# Reading an antibody interface one substitution at a time

The target is a eukaryotic protein containing a clathrin/coatomer adaptor adaptin-like N-terminal domain. The binder is an antibody Fv, with VH and VL each numbered sequentially. Nothing here is measured in a lab: every structure and outcome is a computed prediction.

Target sequence: MTDSKYFTTNKKGEIFELKAELNNEKKEKRKEAVKKVIAAMTVGKDVSSLFPDVVNCMQTDNLELKKLVYLYLMNYAKSQPDMAIMAVNSFVKARPFLF

Starting design: VH: EVQLVESGGGLVQPGGSLRLSCAASGFTFRDYSMDWVRQAPGKGLEWVADVYVKNLDTIYNQRFKGRFTLSVDRSKNTLYLQMNSLRAEDTAVYYCARTVPYFKLMLYWGQGTLVTVSS VL: DIQMTQSPSSLSASVGDRVTITCKASQDIYKYLAWYQQKPGKAPKLLIYSASILLTGVPSRFSGSGSGTDFTLTISSLQPEDFATYYCQQGFSYPLTFGQGTKVEIK

Modelled complex:
Amino acid sequence: MTDSKYFTTNKKGEIFELKAELNNEKKEKRKEAVKKVIAAMTVGKDVSSLFPDVVNCMQTDNLELKKLVYLYLMNYAKSQPDMAIMAVNSFVKARPFLF
Amino acid sequence: EVQLVESGGGLVQPGGSLRLSCAASGFTFRDYSMDWVRQAPGKGLEWVADVYVKNLDTIYNQRFKGRFTLSVDRSKNTLYLQMNSLRAEDTAVYYCARTVPYFKLMLYWGQGTLVTVSS
Amino acid sequence: DIQMTQSPSSLSASVGDRVTITCKASQDIYKYLAWYQQKPGKAPKLLIYSASILLTGVPSRFSGSGSGTDFTLTISSLQPEDFATYYCQQGFSYPLTFGQGTKVEIK
Repeated sequence: MTDSKYFTTNKKGEIFELKAELNNEKKEKRKEAVKKVIAAMTVGKDVSSLFPDVVNCMQTDNLELKKLVYLYLMNYAKSQPDMAIMAVNSFVKARPFLF
Repeated sequence: EVQLVESGGGLVQPGGSLRLSCAASGFTFRDYSMDWVRQAPGKGLEWVADVYVKNLDTIYNQRFKGRFTLSVDRSKNTLYLQMNSLRAEDTAVYYCARTVPYFKLMLYWGQGTLVTVSS
Repeated sequence: DIQMTQSPSSLSASVGDRVTITCKASQDIYKYLAWYQQKPGKAPKLLIYSASILLTGVPSRFSGSGSGTDFTLTISSLQPEDFATYYCQQGFSYPLTFGQGTKVEIK
């Protein structure tokens, strides 16, 4: 399911466009891009290749955006141990935990 | 525990060939990207090639394409680097690394294997 | 190809000093920048990814900043174990490329 779709060239243009939007210099455009990524994910499209781009959006003060990023991370991190490590580490960095 | 163990390095004459191996253990090999990175003595790091093991999609640094071939034996959890037409400037420690998918980051590295190209 | 240029090539500093290493990309790489530490005879070790995110277990005296083309690694209070060579690496596009390295020596 997820593995073959990742490297199917049919969706390469869509992923490239979303990657560019996730890196837009205007934060409202980045927020819109995260919403598009979540929408694609919820209808079953494989957007796991955008994981680093979505992680970069976590480095924001916008709480609504962080919530959307968290949903994305939870969805994809459970199936990829290194991605889970990167997701957890990114979350800890943004919100240090008391011991 | 993730382990990456390179082997197959040694002394070879210019124009010769050598095949490096990277034995991988402690993870589901087919789910990851694997990379070769080299470092000439006293010099910096240079990326050589990447493969996504699941579908065997391979990307080469163009500097080495045609001389170096990356391959995988999924049944042995082993990554290979076939190096042909070796030159003195190919003298380096060759590392294999497990790359975090999509991040293009080398989170786990082997100890490296030394290749010396000299007459 | 994206060229990564580090400054300085080497430096000497005392324990407790603040050390800053810079890395400049030849084109916009957004935040797809990693920092590695390499001690003599060892493989490199990832310290920082996405320009500023410390990997778990990396001491908090290390920090990274920047986006676009200009990036900085900072060690706020240099320790003896920080004697190493540091490399930046862009992860934006293939071929993956590293800076030439910065050797940090303790006085």

The design sits on a mostly helical surface. In CDR-H3, VH Tyr102 and Phe103 lie against the target around Pro52, Met83 and Met86, while VH Arg98 forms a salt bridge with target Asp82. Alongside them, VL residues make hydrogen bonds to target Asn23, Asp53, Asn56, Gln59, Asn89 and Ser90.

## 1. VH Y102K

The takeaway for Y102K is that predicted binding deteriorates. VH Tyr102 packs against target Tyr6, Ser48, Ser49, Pro52 and Met83 and hydrogen-bonds to Ser48. Lysine keeps the last three contacts but loses Tyr6 and Ser48, and VL Tyr49 loses its bond to target Asn89. A thin, charged chain probably covers this patch less well than a ring. Tyrosine stays.

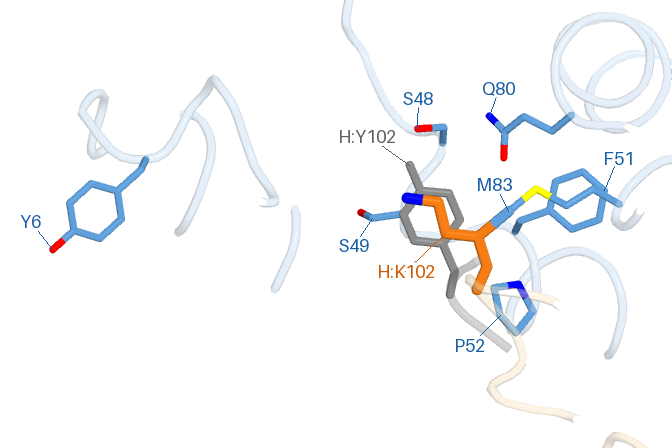
VH Y102K near target Tyr6, Ser48, Pro52 and Met83, with the old side chain gray, the new one orange and target residues blue. Each close-up shows one of several predicted models, with close polar atoms joined by dashes; the description keeps to bonds found in a majority of the models.

## 2. VL Y49K

The Y49K variant should, by prediction, bind far less tightly than the best design so far. VL Tyr49, a framework residue, packs on target Met86 and hydrogen-bonds to its backbone and to Asn89 and Ser90. With lysine, no reliable binding arrangement emerges. Tyrosine's rigid ring and hydroxyl likely provide packing and polar bonding together, and it is retained.

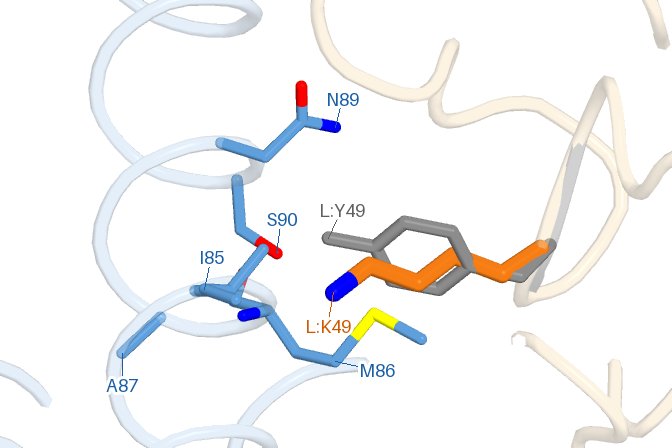
VL Y49K, overlaid on the earlier design's pose, beside target Met86, Asn89 and Ser90.

## 3. VH Y102G

Against the best design so far, Y102G is predicted to be much weaker. Glycine removes the whole side chain that reaches from target Tyr6 to Met83, and the complex can no longer be modelled with confidence. It may also loosen CDR-H3. The substitution is dropped.

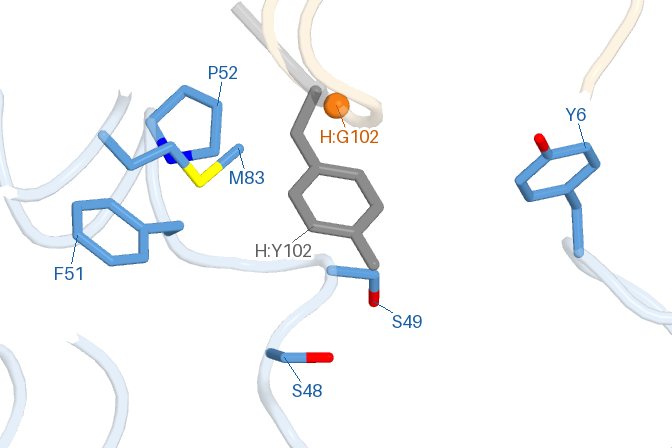
VH Y102G with target Tyr6, Ser48, Ser49, Pro52 and Met83.

## 4. VH K104M

K104M seems to leave predicted complex formation about unchanged. Neither lysine nor methionine at this CDR-H3 position touches the target consistently. Some VL hydrogen bonds to target Asn89 and Ser90 disappear without evident cost, so a lost contact need not decide an outcome. The starting design remains the best design so far.

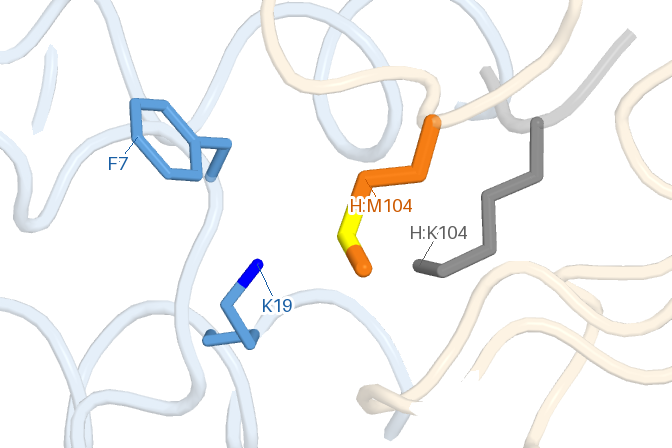
VH K104M near target Phe7 and Lys19.

## 5. VL S50R

Once S50R is made, the binder is expected to grip the target more tightly. VL Ser50, in CDR-L2, only hydrogen-bonds to target Asn56. Arginine keeps that bond, packs on target Pro52 and Asn56, bonds to the Pro52 backbone and forms a salt bridge with Asp53. Its length and charge plausibly suit this acidic neighbor.

The binder also shifts: VH Lys104 meets target Phe7, VH Leu107 meets target Asp82 and Met86, and VL Tyr49 loses its bond to target Ser90. The gain may therefore extend beyond the salt bridge. This becomes the best design so far.

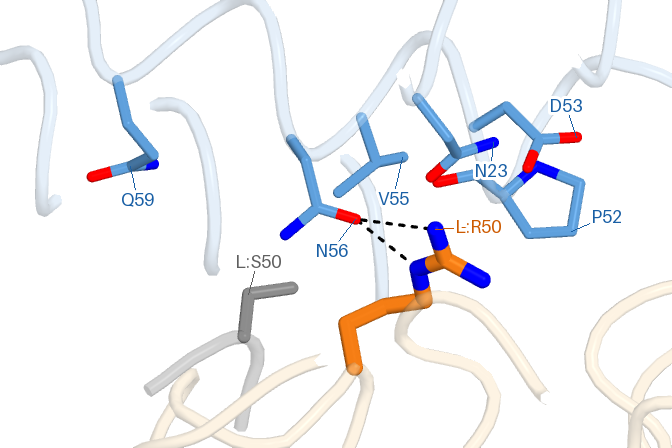
VL S50R among target Pro52, Asp53 and Asn56.

## 6. VH K104R

For K104R, the prediction is that binding improves. VH Lys104 now packs on target Phe7, whereas arginine only grazes target Asp3 and Phe7. Attraction to the aspartate is conceivable, but such faint contacts do not explain the gain. K104R is carried forward with S50R.

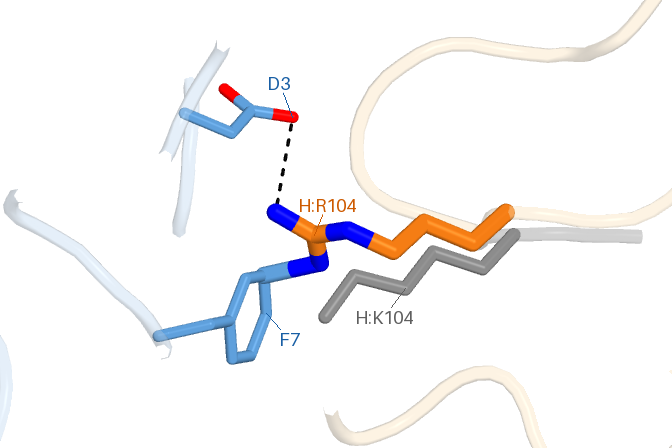
VH K104R beside target Asp3 and Phe7.

## 7. VH K54R + VL R50S

The K54R + R50S variant is predicted to bind more tightly than the best design so far. In CDR-H2, VH Lys54 has no consistent contact, and arginine just brushes target Ser79. Restoring VL Ser50 gives up arginine's packing, backbone bond and salt bridge, leaving the bond to target Asn56. Meanwhile, VL Tyr49 gains packing on target Asn89 and hydrogen bonds to Asn89 and Ser90.

Neither substitution is tested alone on this background, so neither can take the credit, although the salt bridge to target Asp53 appears dispensable. Both are kept, along with VH Arg104.

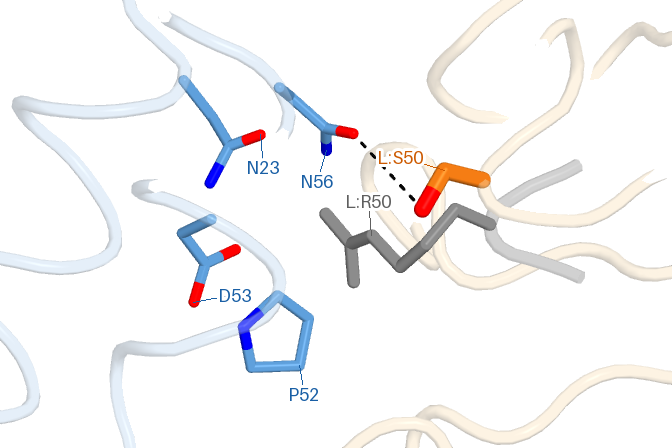
VL R50S with target Pro52, Asp53 and Asn56.

## 8. VH Y102G + VL K31R

Relative to the best design so far, Y102G + K31R is predicted to be much weaker. Beforehand, VH Tyr102 contacts target Asp3, Ser48, Ser49, Pro52 and Met83, while VL Lys31 in CDR-L1 only skims target Asn23 and Asn56. Afterward, no dependable pose is found. Variant 3 makes glycine the likely cause, leaving the effect of K31R unknown. Neither is kept.

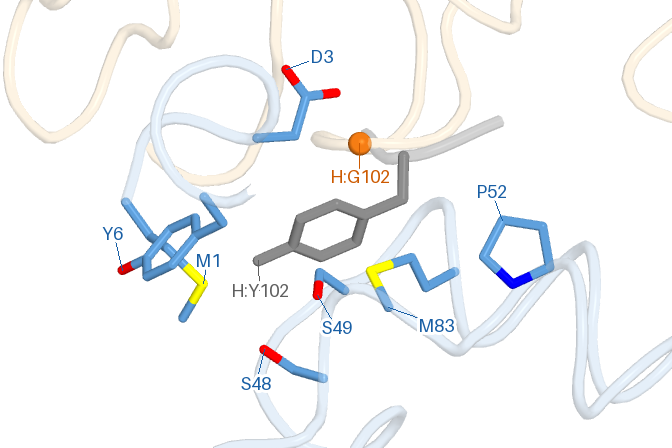
VH Y102G, overlaid on the earlier design's pose, with target Asp3, Ser48, Pro52 and Met83.

## 9. VH Y102W

Y102W seems to strongly disfavor complex formation in the prediction. Tryptophan is aromatic too, but it is bulkier and lacks tyrosine's hydroxyl, and its placement on the target is uncertain. Taken with lysine and glycine, this suggests that the site needs tyrosine's particular shape and perhaps its bond to target Ser48. Tyrosine stays.

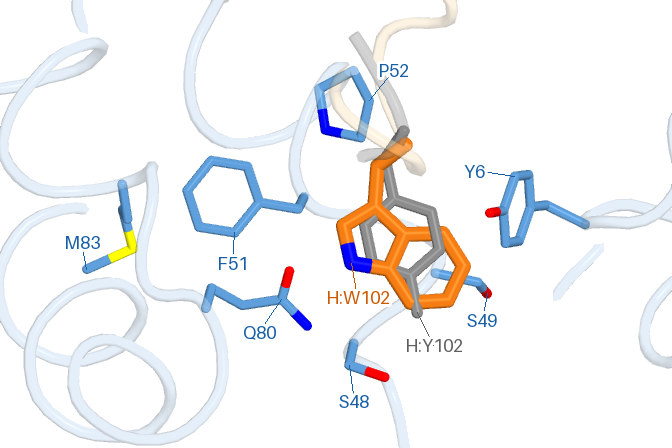
VH Y102W near target Ser48, Phe51, Pro52 and Met83.

## 10. VH N55I

With N55I, the binder is expected to grip far more loosely. VH Asn55, in CDR-H2, makes only glancing contact with target Thr2, yet isoleucine leaves no credible pose. That contact cannot account for so much. Asparagine can adopt turn conformations that beta-branched residues resist, so loop shape may be responsible. Asparagine is retained.

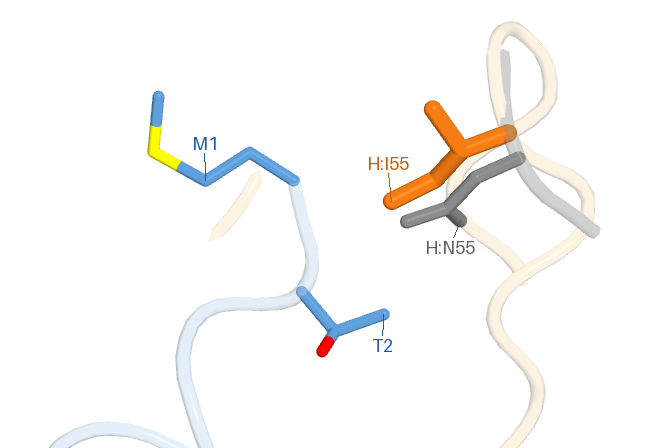
VH N55I, overlaid on the earlier design's pose, beside target Met1 and Thr2.

## 11. VH Y102G

The takeaway for Y102G on this background is that predicted binding deteriorates sharply. Without tyrosine's packing and its bond to target Ser48, the binder again has no reliable placement. Glycine alone is thus enough to account for variant 8, and it is not adopted.

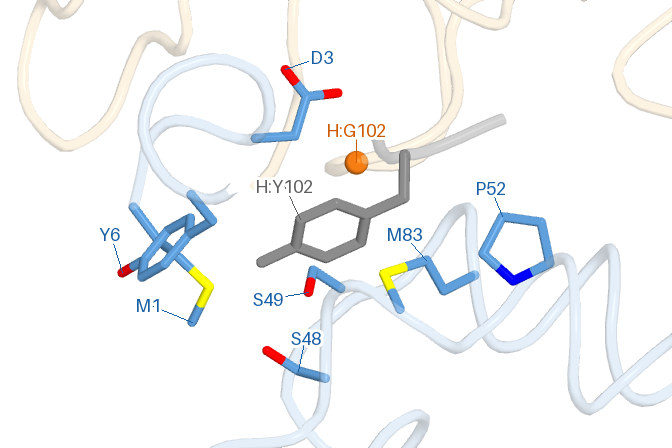
VH Y102G, overlaid on the earlier design's pose, near target Asp3, Ser48, Ser49 and Met83.

## 12. VH V100L

The V100L variant is predicted to bind far less tightly than the best design so far. VH Val100 in CDR-H3 nestles against target Asp82, Met83 and Met86. Leucine adds just one carbon and moves the branch outward, but no trustworthy pose results. The space is probably too snug for it, and valine stays.

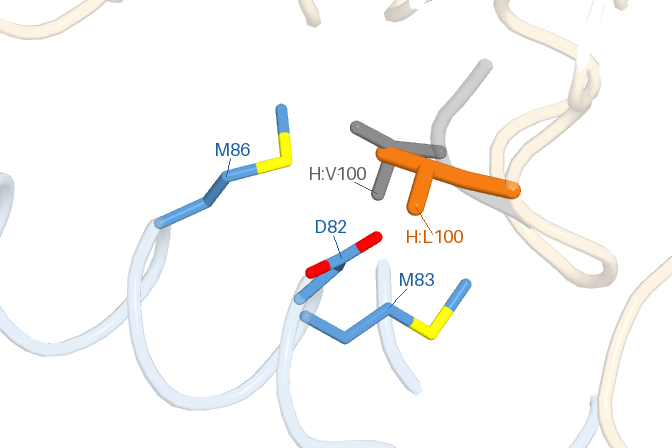
VH V100L against target Asp82, Met83 and Met86.

## 13. VH N55V

Compared with the best design so far, N55V is computed to be much weaker. Valine loses asparagine's faint contact with target Thr2 and makes no lasting one of its own, while VH Asp57 newly packs on target Lys5. These small changes hardly explain the drop, but a second beta-branched residue faring poorly fits the loop-shape idea. It is set aside.

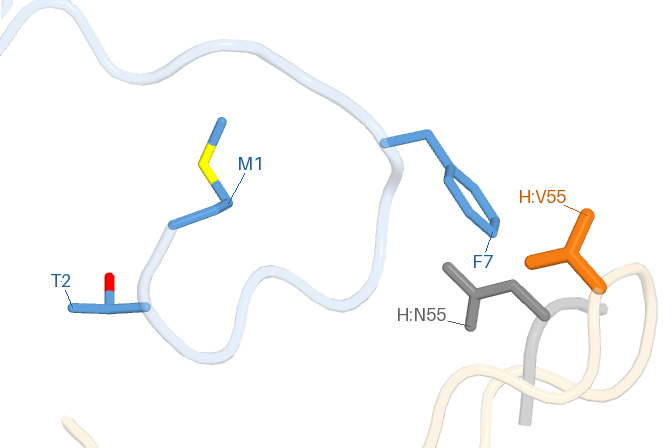
VH N55V with target Met1, Thr2 and Phe7.

## 14. VL S50I

S50I appears to disfavor predicted complex formation. Isoleucine packs on target Pro52, Val55 and Asn56 but cannot make serine's hydrogen bond to Asn56. Elsewhere, VH Ser33 gains a bond to target Tyr6, VH Tyr102 loses target Asp3, and VL Tyr49 loses its bond to target Ser90. Serine and arginine both bond to Asn56, suggesting that polarity matters more here than added packing. Serine is kept.

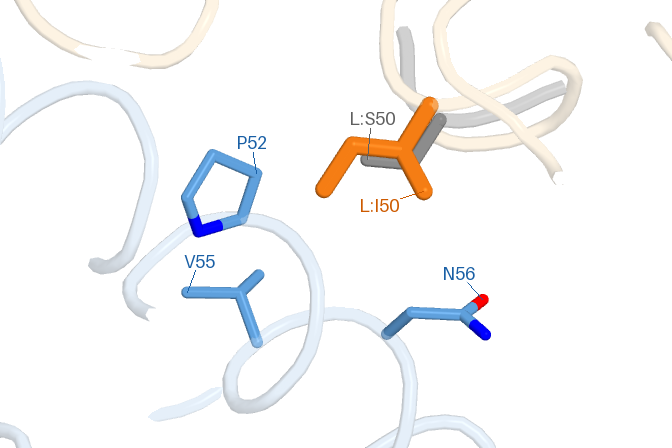
VL S50I beside target Pro52, Val55 and Asn56.

## 15. VH D31N

Once D31N is made, the binder is expected to grip about as tightly as the best design so far. Aspartate and asparagine at this CDR-H1 position both pack on target Pro81, so the charge seems to matter little. Aspartate stays.

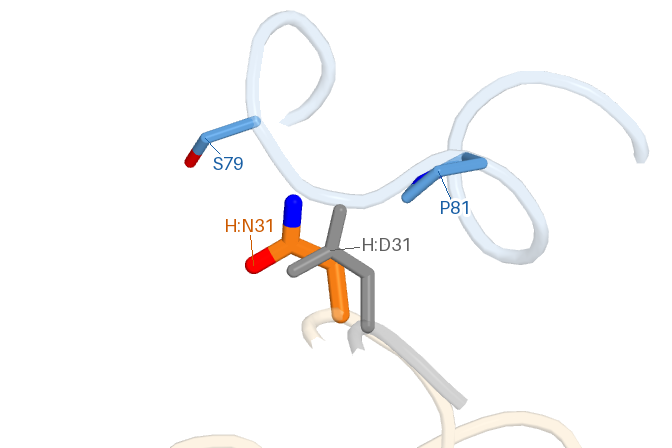
VH D31N near target Ser79 and Pro81.

## What this target wants from a binder

The best design overall is variant 7, which differs from the start by VH K54R + VH K104R. It is predicted to bind far better, with a confidently modelled interface.

Final design: VH: EVQLVESGGGLVQPGGSLRLSCAASGFTFRDYSMDWVRQAPGKGLEWVADVYVRNLDTIYNQRFKGRFTLSVDRSKNTLYLQMNSLRAEDTAVYYCARTVPYFRLMLYWGQGTLVTVSS VL: DIQMTQSPSSLSASVGDRVTITCKASQDIYKYLAWYQQKPGKAPKLLIYSASILLTGVPSRFSGSGSGTDFTLTISSLQPEDFATYYCQQGFSYPLTFGQGTKVEIK

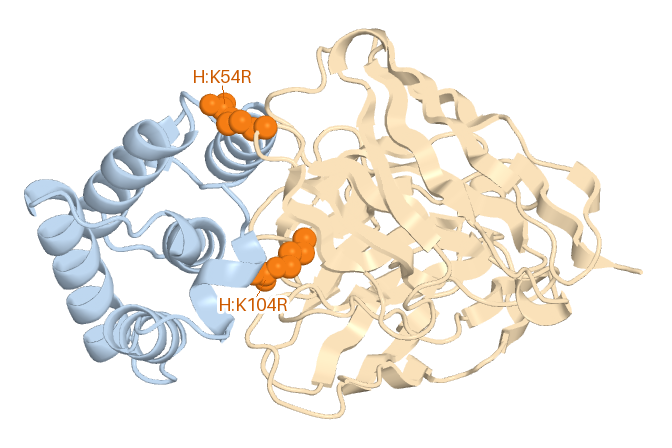
The whole final complex, with the target pale blue, the binder pale orange and side chains that differ from the start as orange spheres.

The predictions favor a close fit around target Pro52, Met83 and Met86, with tyrosine at VH 102 and compact valine at VH 100. Beside these, they favor tyrosine at VL 49 for target Met86, Asn89 and Ser90, and a polar residue at VL 50 that can bond to target Asn56. VH Phe103 on the hydrophobic patch and the salt bridge from VH Arg98 to target Asp82 appear in both starting and final designs, though neither is tested.

At the edges, the predictions favor arginine at VH 104 and asparagine at VH 55, and they accept aspartate or asparagine at VH 31. VH Arg54 is supported only as part of a pair. They argue against lysine, glycine or tryptophan at VH 102, leucine at VH 100, lysine at VL 49, isoleucine at VL 50, and isoleucine or valine at VH 55.